Student: The target is a DUF861 domain-containing protein from an Acidimicrobiia bacterium: MQSIKSDLETLESTRIDGGIRVGADTGKPHTWYSELFDRDDIEVGLWGCTPGGWQIDDRPDTEVVHVLRGRARITDHDGGSYEVGAGDIFVMPAGWSGRWDILEDLEKLYVIINDGGGK

The starting binder is a nanobody, numbered sequentially along its chain: DVQLVESGGGLVQPGGSLRLSCVASGFTISDFYMGWVRQAPGKGLEWVSEINKRGKTYYADSVKGRFAISRDNAKNTLYLQMNRLKPEDTAVYYCARGEPSRGYFSYAGQGTQVTVSS

The predicted pose of the binder on its target:
């Protein structure tokens, strides 16, 4: 078994266009992503998005985010909100409900951990 | 151009079955996570089912054991077999192409109406 190495330039050069995010209720957020590692239980890569917003209900997986550029507002459905930007790290745990609002073109490193997709 | 075209909806009695189809063009479905979402009258979008690039399937608790997602890579077509349908399954069903994280999609079709009533 061998480790996998890349860098931001390489991953950014292999973008997959995601189109307009389904379920957006403000703006027309256009997404892209580039995958470094994709297994049933773990996904790792880069993701980018233009301004817009959407709601998330009962997230099925846990996502660790490292924001590389841009700005967003994260709002917990049963709590407050905060802004994230370049250098910030945060976690959306499985079961989380809340809202994303992309304020400036954002790029993030993501690590998504699936607990077996609920069975 | 990426396009998804759903078909196979209709009116069915409780306990009945329907099979939805989704023909994709502009991309190869086996290169992506693919799924179904639905919207009941007056409700938001609800994730229903997803199939990953390797063929592993995932289901919302409300449909487990009754619905089966599958695909035919040669026809670039995604399916949703819906059995033992209930009135609460009434919704417009959308086929969608996945993004990183289960239950998150970008491209979706125009939808197909499923109505379960006696």
């Amino acid at each position: 078994m061998q480790s996998i190495k890349s860098d931001l330039e390489t991953l950014e050069s292999t973008r997959i266009d995601g189109g307009i995010r389904v379920g957006a209720d403000t703006g027309k957020p256009h997404t892209w992503y580039s995958e470094l590692f994709d297994r049933d239980d773990i996904e790792v890569g880069l993701w980018g998005c233009t301004p817009g917003g959407w709601q998330i209900d009962d997230r099925p997986d846990t996502e660790v985010v490292h924001v590389l550029r841009g700005r967003a507002r994260i709002t917990d459905h049963d709590g407050g909100s905060y802004e994230v930007g370049a250098g910030d790290i945060f976690v959306m745990p499985a079961g989380w409900s809340g809202r994303w609002d992309i304020l400036e073109d954002l790029e993030k490193l993501y690590v998504i951990i699936n607990d077996g997709g609920g069975k | 151009d990426v396009q998804l075209v759903e078909s196979g909806g209709g009116l069915v009695q409780p306990g009945g079955s329907l099979r939805l189809s989704c023909v994709a063009s502009g991309f190869t479905i086996s290169d992506f996570y693919m799924g179904w979402v639905r919207q009941a009258p007056g409700k938001g979008l609800e994730w229903v089912s997803e199939i990953n690039k390797r063929g592993k399937t995932y289901y919302a608790d409300s449909v487990k054991g009754r619905f089966a997602i599958s695909r035919d890579n040669a026809k670039n077509t995604l399916y949703l077999q819906m059995n033992r349908l209930k009135p609460e399954d009434t919704a417009v069903y959308y086929c969608a192409r996945g993004e990183p994280s289960r239950g998150y999609f970008s491209y979706a079709g125009q939808g197909t109406q499923v109505t379960v009533s006696s």

Tutor: Every structure and binding outcome here is computed rather than measured.

Student: How do Asn52 to Lys and Arg102 to Leu rate as changes to the binder?

Tutor: Very harmful, by prediction. Asn52 hydrogen-bonds to target Asp40, while Arg102 rests on target Pro60 and bonds through its backbone to Asp61. With both replaced, the binder cannot be placed reliably.

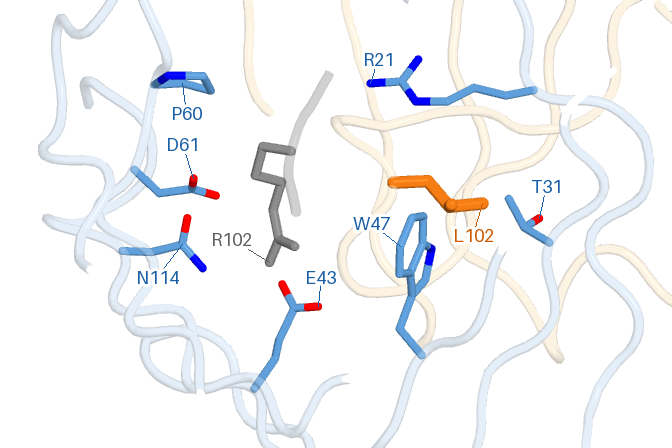
Arg102 to Leu, overlaid on the earlier pose near target Pro60 and Asp61, with the old side chain gray, the new orange and the target blue. These views use one predicted model apiece and draw its polar contacts as dashes; the discussion ignores those that don't recur across predictions.

Student: Any benefit from Tyr33 to Leu, Asn52 to Tyr and Tyr104 to Asp?

Tutor: None; they are a large predicted liability. Leu33 loses the tyrosine's hydrogen bond to target Asp38, and position 52 switches from target Asp40 to Asp61. Asp104 forms a salt bridge with target Arg21, but gives up the ring's packing against Arg21 and Ile56.

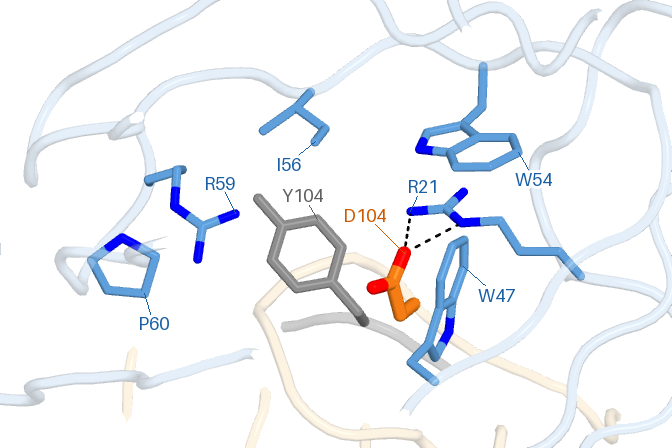
Tyr104 to Asp beside target Arg21 and Ile56.

Student: Is Phe32 to Ser with Tyr107 to Arg worth it?

Tutor: Probably not; binding is predicted to fall sharply. Phe32 covers target Ile16, and Tyr107 lies over target Gly18 and Gly19 while hydrogen-bonding to Asp17. No dependable pose remains, perhaps because this strand suits flat rings.

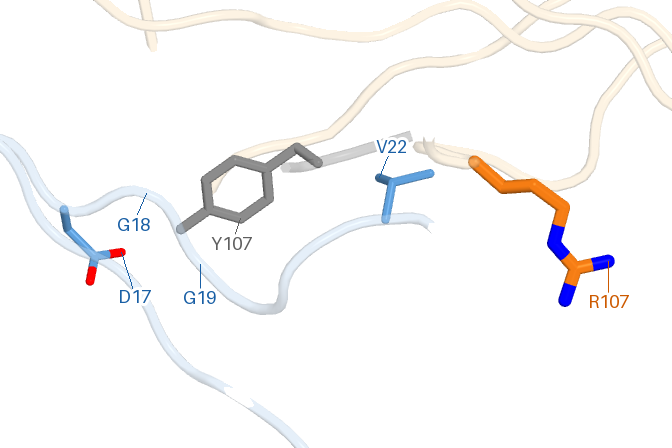
Tyr107 to Arg, overlaid on the earlier pose by target Asp17, Gly18 and Gly19.

Student: Are Pro100 to His and Arg102 to Phe bad news for binding?

Tutor: Yes, very bad in the model. Pro100 nestles against target Tyr33 and Tyr110, where histidine may be too bulky, and Phe102 removes a positive charge near target Asp61. The new contacts are too uncertain to interpret.

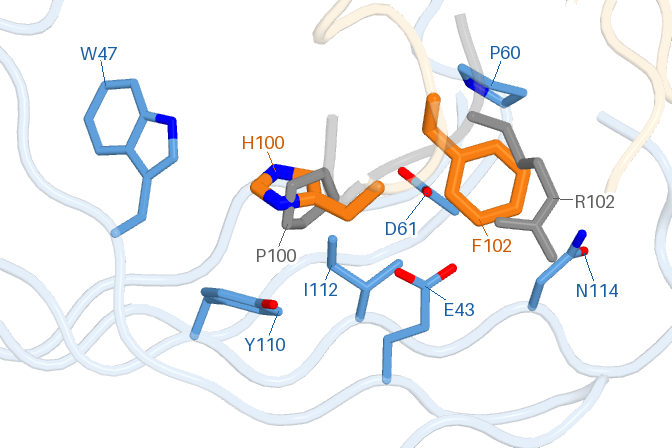
Pro100 to His and Arg102 to Phe near target Pro60, Asp61 and Tyr110.

Student: Do Arg54 to Glu and Tyr104 to Glu raise, lower or preserve binding?

Tutor: They lower predicted binding. Arg54 forms salt bridges with target Asp38 and Asp40, whereas Glu54 puts a like charge beside Asp40. Glu104 pairs with target Arg21 and Arg59, apparently without making up the loss.

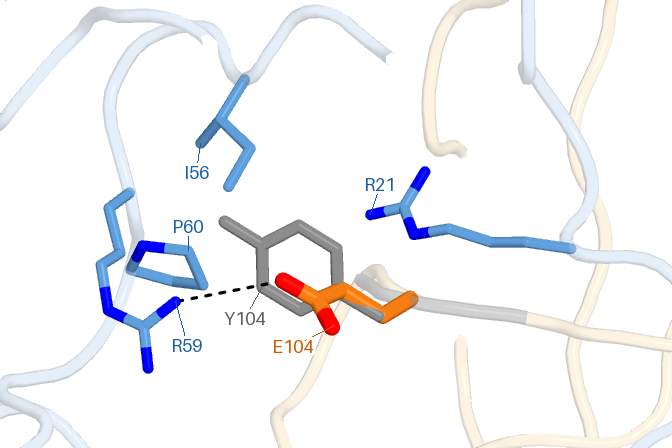
Tyr104 to Glu with target Arg21 and Arg59.

Student: How would you rate Pro100 to Phe with Ser106 to Asn?

Tutor: Most likely very harmful, with no convincing complex predicted. Ser106 sits against target Gly18 and Gly19, hydrogen-bonding to the Gly18 backbone. Both substitutions enlarge closely packed residues, so crowding is plausible.

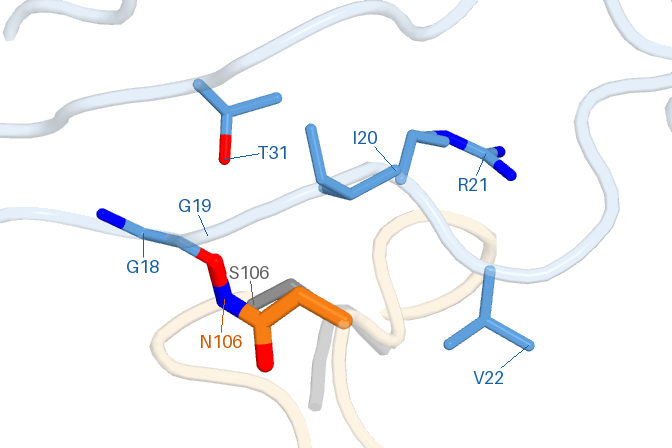
Ser106 to Asn beside target Gly18 and Gly19.

Student: Is anything gained from Ser101 to Tyr and Arg102 to His?

Tutor: No, predicted binding drops. Tyr101 packs against target Trp47, Lys108, Tyr110 and Ile112, and His102 hydrogen-bonds to target Glu63 and Lys108. However, the original bonds to target Glu43 and Asp61 disappear, as does the one from binder Glu99 to target Trp47. New contacts need not repay those they displace.

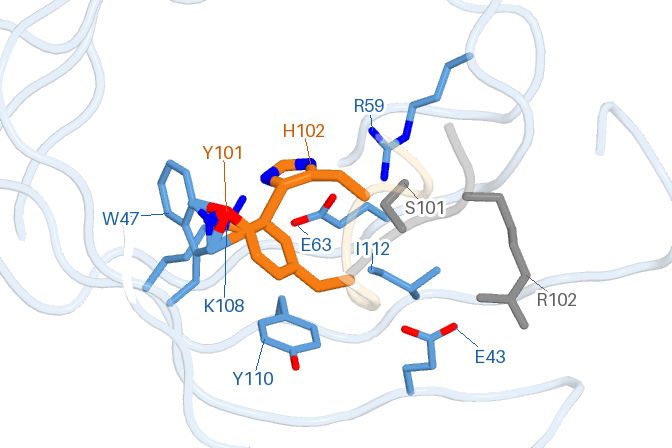
Ser101 to Tyr and Arg102 to His among target Trp47, Glu63 and Lys108.

Student: Would Ser101 to Gly with Gly103 to Asn be worthwhile?

Tutor: Probably, yes. A gain is predicted, and this becomes the baseline. Gly101 keeps the backbone bond to target Glu43 but loses serine's bond to Asp61. Asn103 only grazes target Arg21, while binder Tyr58 gains a bond to the target's Asp40 backbone. Glycine may help the loop settle, though the contacts leave the cause unclear.

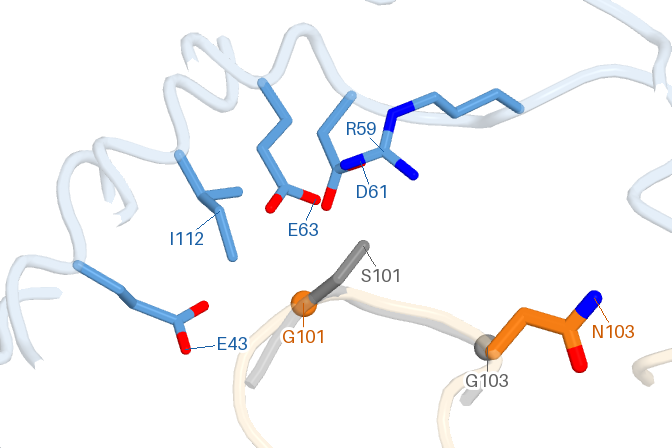
Ser101 to Gly and Gly103 to Asn near target Glu43 and Asp61.

Student: Do Arg102 to Thr, Tyr104 to Glu and Phe105 to Tyr spell trouble?

Tutor: Yes, a large predicted loss. In the baseline, Arg102 forms a salt bridge with target Glu43, Tyr104 contacts target Ile56 and Arg59, and Phe105 packs and pairs backbones with target Val22. The variant has no trustworthy pose to show which change matters.

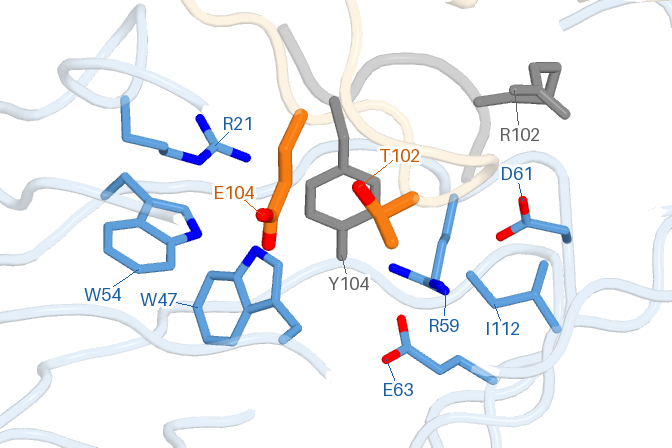
Arg102 to Thr and Tyr104 to Glu near target Arg21, Arg59 and Asp61.

Student: Which way do Tyr59 to Lys and Gly101 to Pro move binding?

Tutor: Far down, by prediction, leaving no settled pose. Tyr59 merely brushes target Lys119, whereas Gly101 bonds to target Glu43. Proline restricts the backbone and lacks an amide hydrogen, making it the likelier cause.

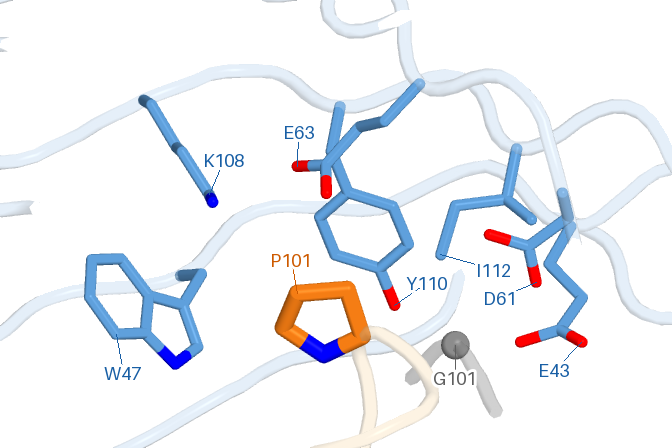
Gly101 to Pro near target Glu43 and Trp47.

Student: What is the verdict on Gly101 to Asp with Ser106 to Ile?

Tutor: Strongly harmful in the prediction. The binder shifts: Asp101 leaves target Glu43 for Arg21 and Arg59, and Ile106 leaves target Gly18 and Gly19, scarcely reaching Val22. Charge repulsion at 101 and bulk at 106 could both contribute.

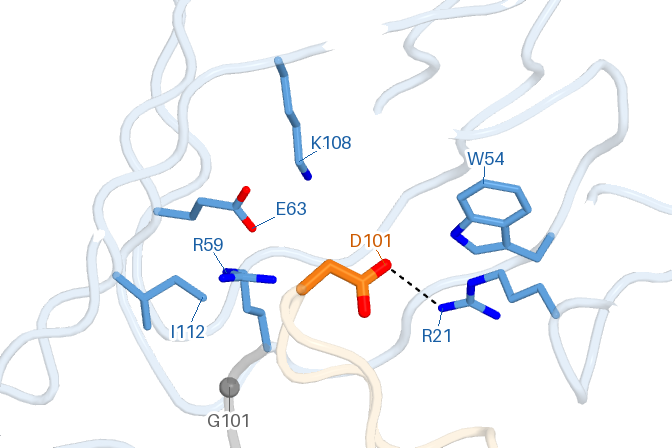
Gly101 to Asp near target Arg21 and Arg59, with the old binder overlaid on the new pose.

Student: Any benefit from Phe32 to Val and Tyr104 to Gly?

Tutor: None; expected binding is much weaker. Val32 no longer covers target Ile16, and Gly104 gives up target Ile56 and Arg59. Removing both rings probably costs hydrophobic packing, and binder Lys53 also loses its salt bridge to target Asp38.

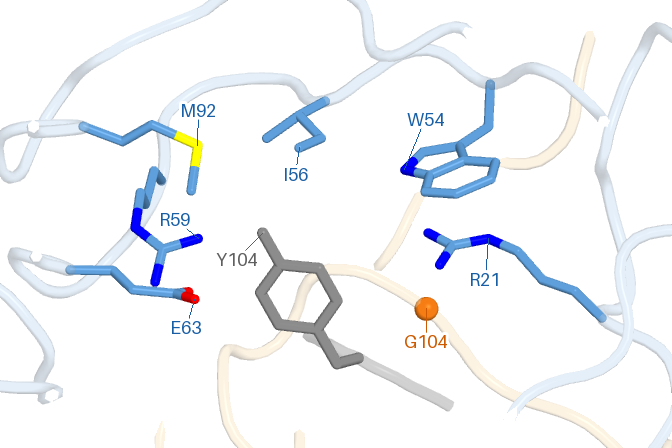
Tyr104 to Gly beside target Arg21, Ile56 and Arg59.

Student: Are Pro100 to Ala and Ser106 to Gly worth making?

Tutor: Probably, yes. Predicted binding improves, and both enter the baseline. Ala100 keeps target Tyr110 but loses target Tyr33. Gly106 trades serine's contacts for a backbone-to-backbone hydrogen bond with target Ile20, suggesting that the chains can approach more closely without a side chain.

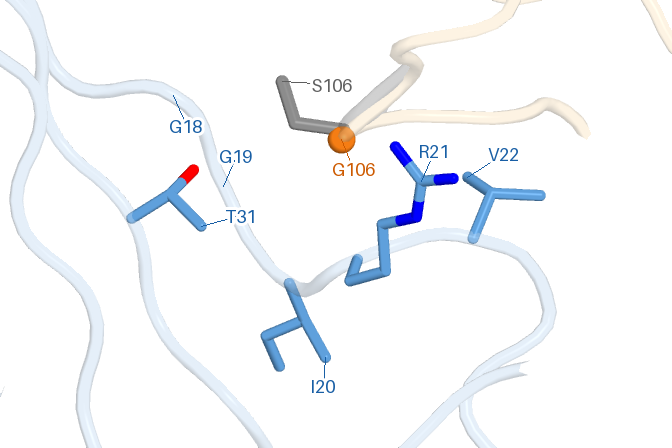
Ser106 to Gly alongside target Gly18, Gly19 and Ile20.

Student: Is it bad news to combine Tyr33 to Arg, Ala100 to Pro and Tyr104 to Ala?

Tutor: No, it is predicted good news, and this round sets the baseline. Binder Arg33 turns a hydrogen bond with target Glu43 into a salt bridge, suiting this acidic patch. Pro100 regains target Tyr33. Those gains may outweigh Ala104 losing most contact with target Arg21.

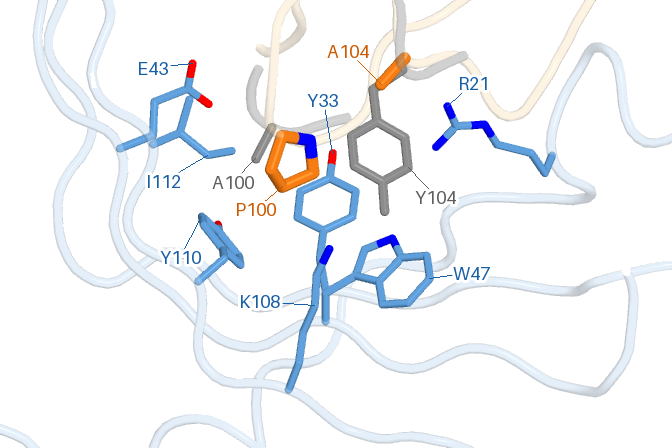
Ala100 to Pro and Tyr104 to Ala with target Arg21, Tyr33 and Tyr110.

Student: Do Asn103 to Leu and Gly106 to Thr raise, lower or preserve binding?

Tutor: They lower it greatly in the model. Leu103 finds target Pro60, and Thr106 rests on target Gly18 and Gly19, but the backbone bond to Ile20 goes. Threonine's branched side chain may hold the chains apart.

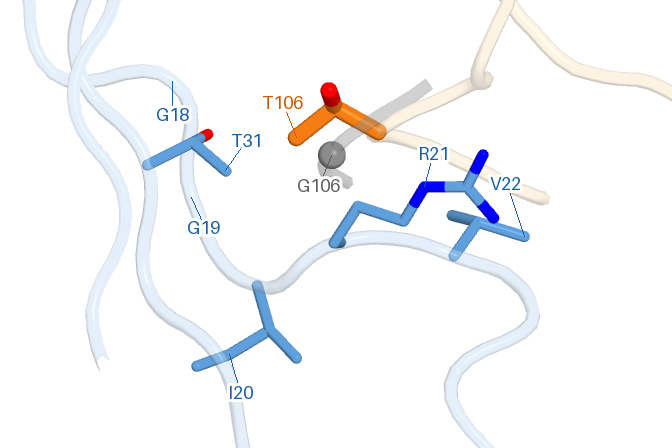
Gly106 to Thr beside target Gly18, Gly19 and Ile20.

Student: How do Asp31 to Ser and Arg102 to Phe rate?

Tutor: Very harmful, the prediction says. Position 31 gains a backbone bond to target Tyr33, and Phe102 leaves target Pro60 for Trp47, Trp54 and Ile56. The binder moves, breaking the contacts of its Phe32, Arg33 and Arg97. That hydrophobic patch may draw the loop out of place.

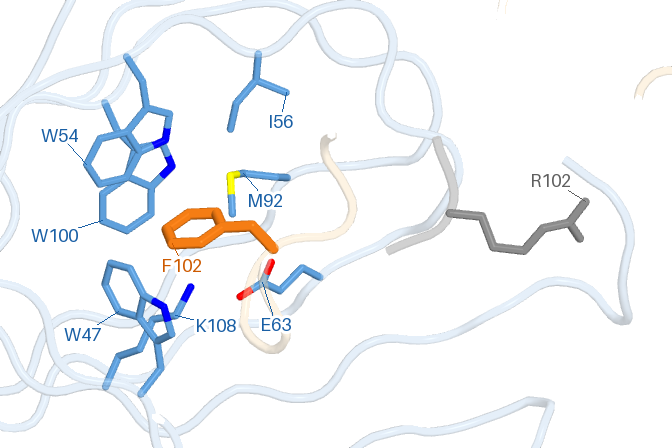
Arg102 to Phe among target Trp47, Trp54 and Ile56, with the old binder overlaid on the new pose.

Student: Does Asn52 to Glu with Lys53 to Ala bring any benefit?

Tutor: No, it is a predicted liability. Glu52 loses the hydrogen bond to target Asp40, and Ala53 forfeits salt bridges to target Glu35 and Asp38. A more negative loop probably suits this acidic stretch less well.

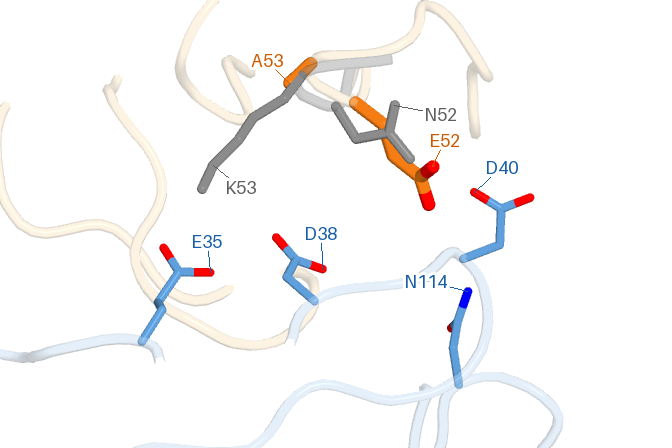
Asn52 to Glu and Lys53 to Ala near target Glu35, Asp38 and Asp40.

Student: What about Arg54 to Gln with Gly106 to Leu? Worth it?

Tutor: Probably not; a steep fall is predicted. In a shifted pose, neutral Gln54 still touches target Asp40 but loses the salt bridges to it and Asp38. Leu106 loses the bond to target Ile20, again suggesting too little room.

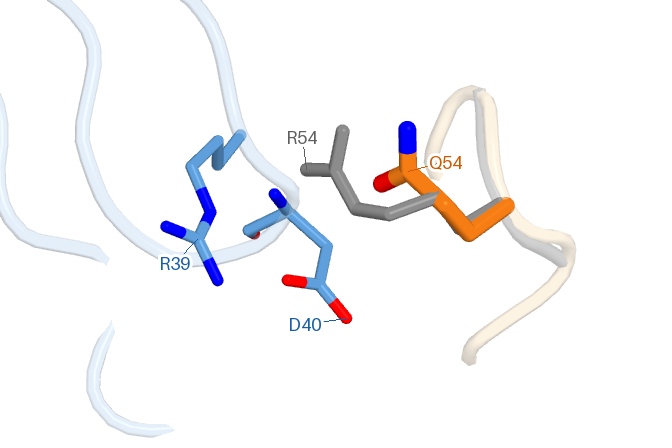
Arg54 to Gln by target Arg39 and Asp40, with the old binder overlaid on the new pose.

Student: Are Arg102 to Phe and Tyr107 to Val bad news?

Tutor: Yes, modelled binding is far weaker. Phe102 moves from target Pro60 to Trp54, Ile56 and Trp100 as the binder repositions. Val107 loses tyrosine's hold on target Asp17, Gly18 and Gly19, and binder Gly101 parts from target Glu43.

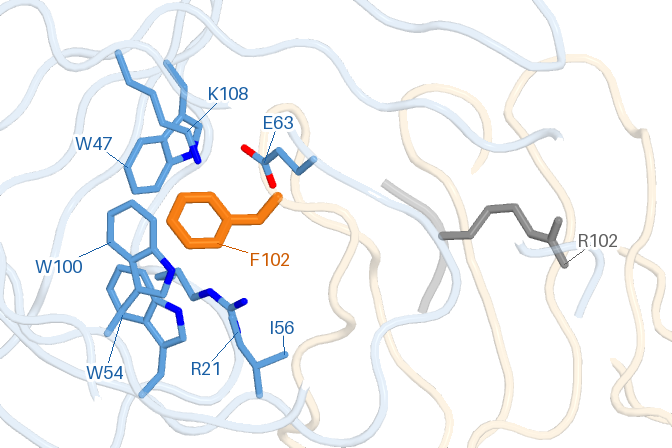
Arg102 to Phe near target Trp54, Ile56 and Trp100, with the old binder overlaid on the new pose.

Student: Which design comes out best overall?

Tutor: The one carrying Tyr33 to Arg, Ser101 to Gly, Gly103 to Asn, Tyr104 to Ala and Ser106 to Gly. Its predicted binding is far better than the starting design's, with a confidently modelled interface.

Its sequence is: DVQLVESGGGLVQPGGSLRLSCVASGFTISDFRMGWVRQAPGKGLEWVSEINKRGKTYYADSVKGRFAISRDNAKNTLYLQMNRLKPEDTAVYYCARGEPGRNAFGYAGQGTQVTVSS

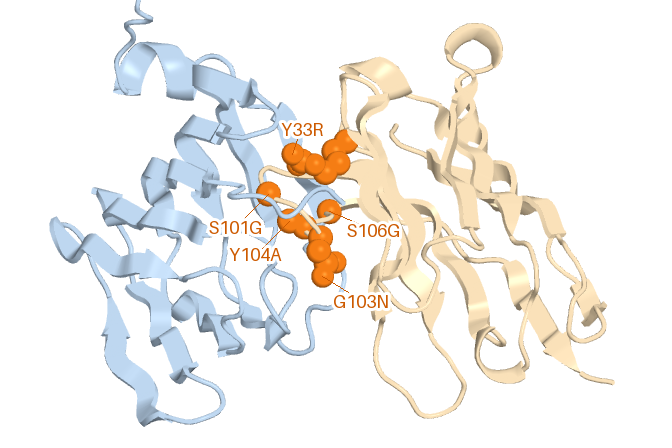
The whole final complex, with the target pale blue, the binder pale orange and side chains that differ from the start as orange spheres.

Student: So what does this target want from a binder?

Tutor: The substitutions come in groups, so individual roles are inferred. The predictions favor positive side chains facing the target's acids: binder Arg33 at Glu43, Lys53 at Glu35 and Asp38, and Arg54 at Asp38 and Asp40, supported by neutral Asn52. They also favor aromatic rings along the target's Ile16 to Val22 stretch, supplied by binder Phe32, Phe105 and Tyr107.

In the binder's long loop, they favor Glu99 hydrogen-bonding to target Thr31 and Trp47, compact proline or alanine at 100, and arginine at 102. Glycine suits binder positions 101 and 106, whose backbones bond to target Glu43 and Ile20.

They disfavor bulk at binder positions 100, 101 and 106, acids at 52, 54 and 104, and hydrophobic replacements for Arg102, even when those make new contacts.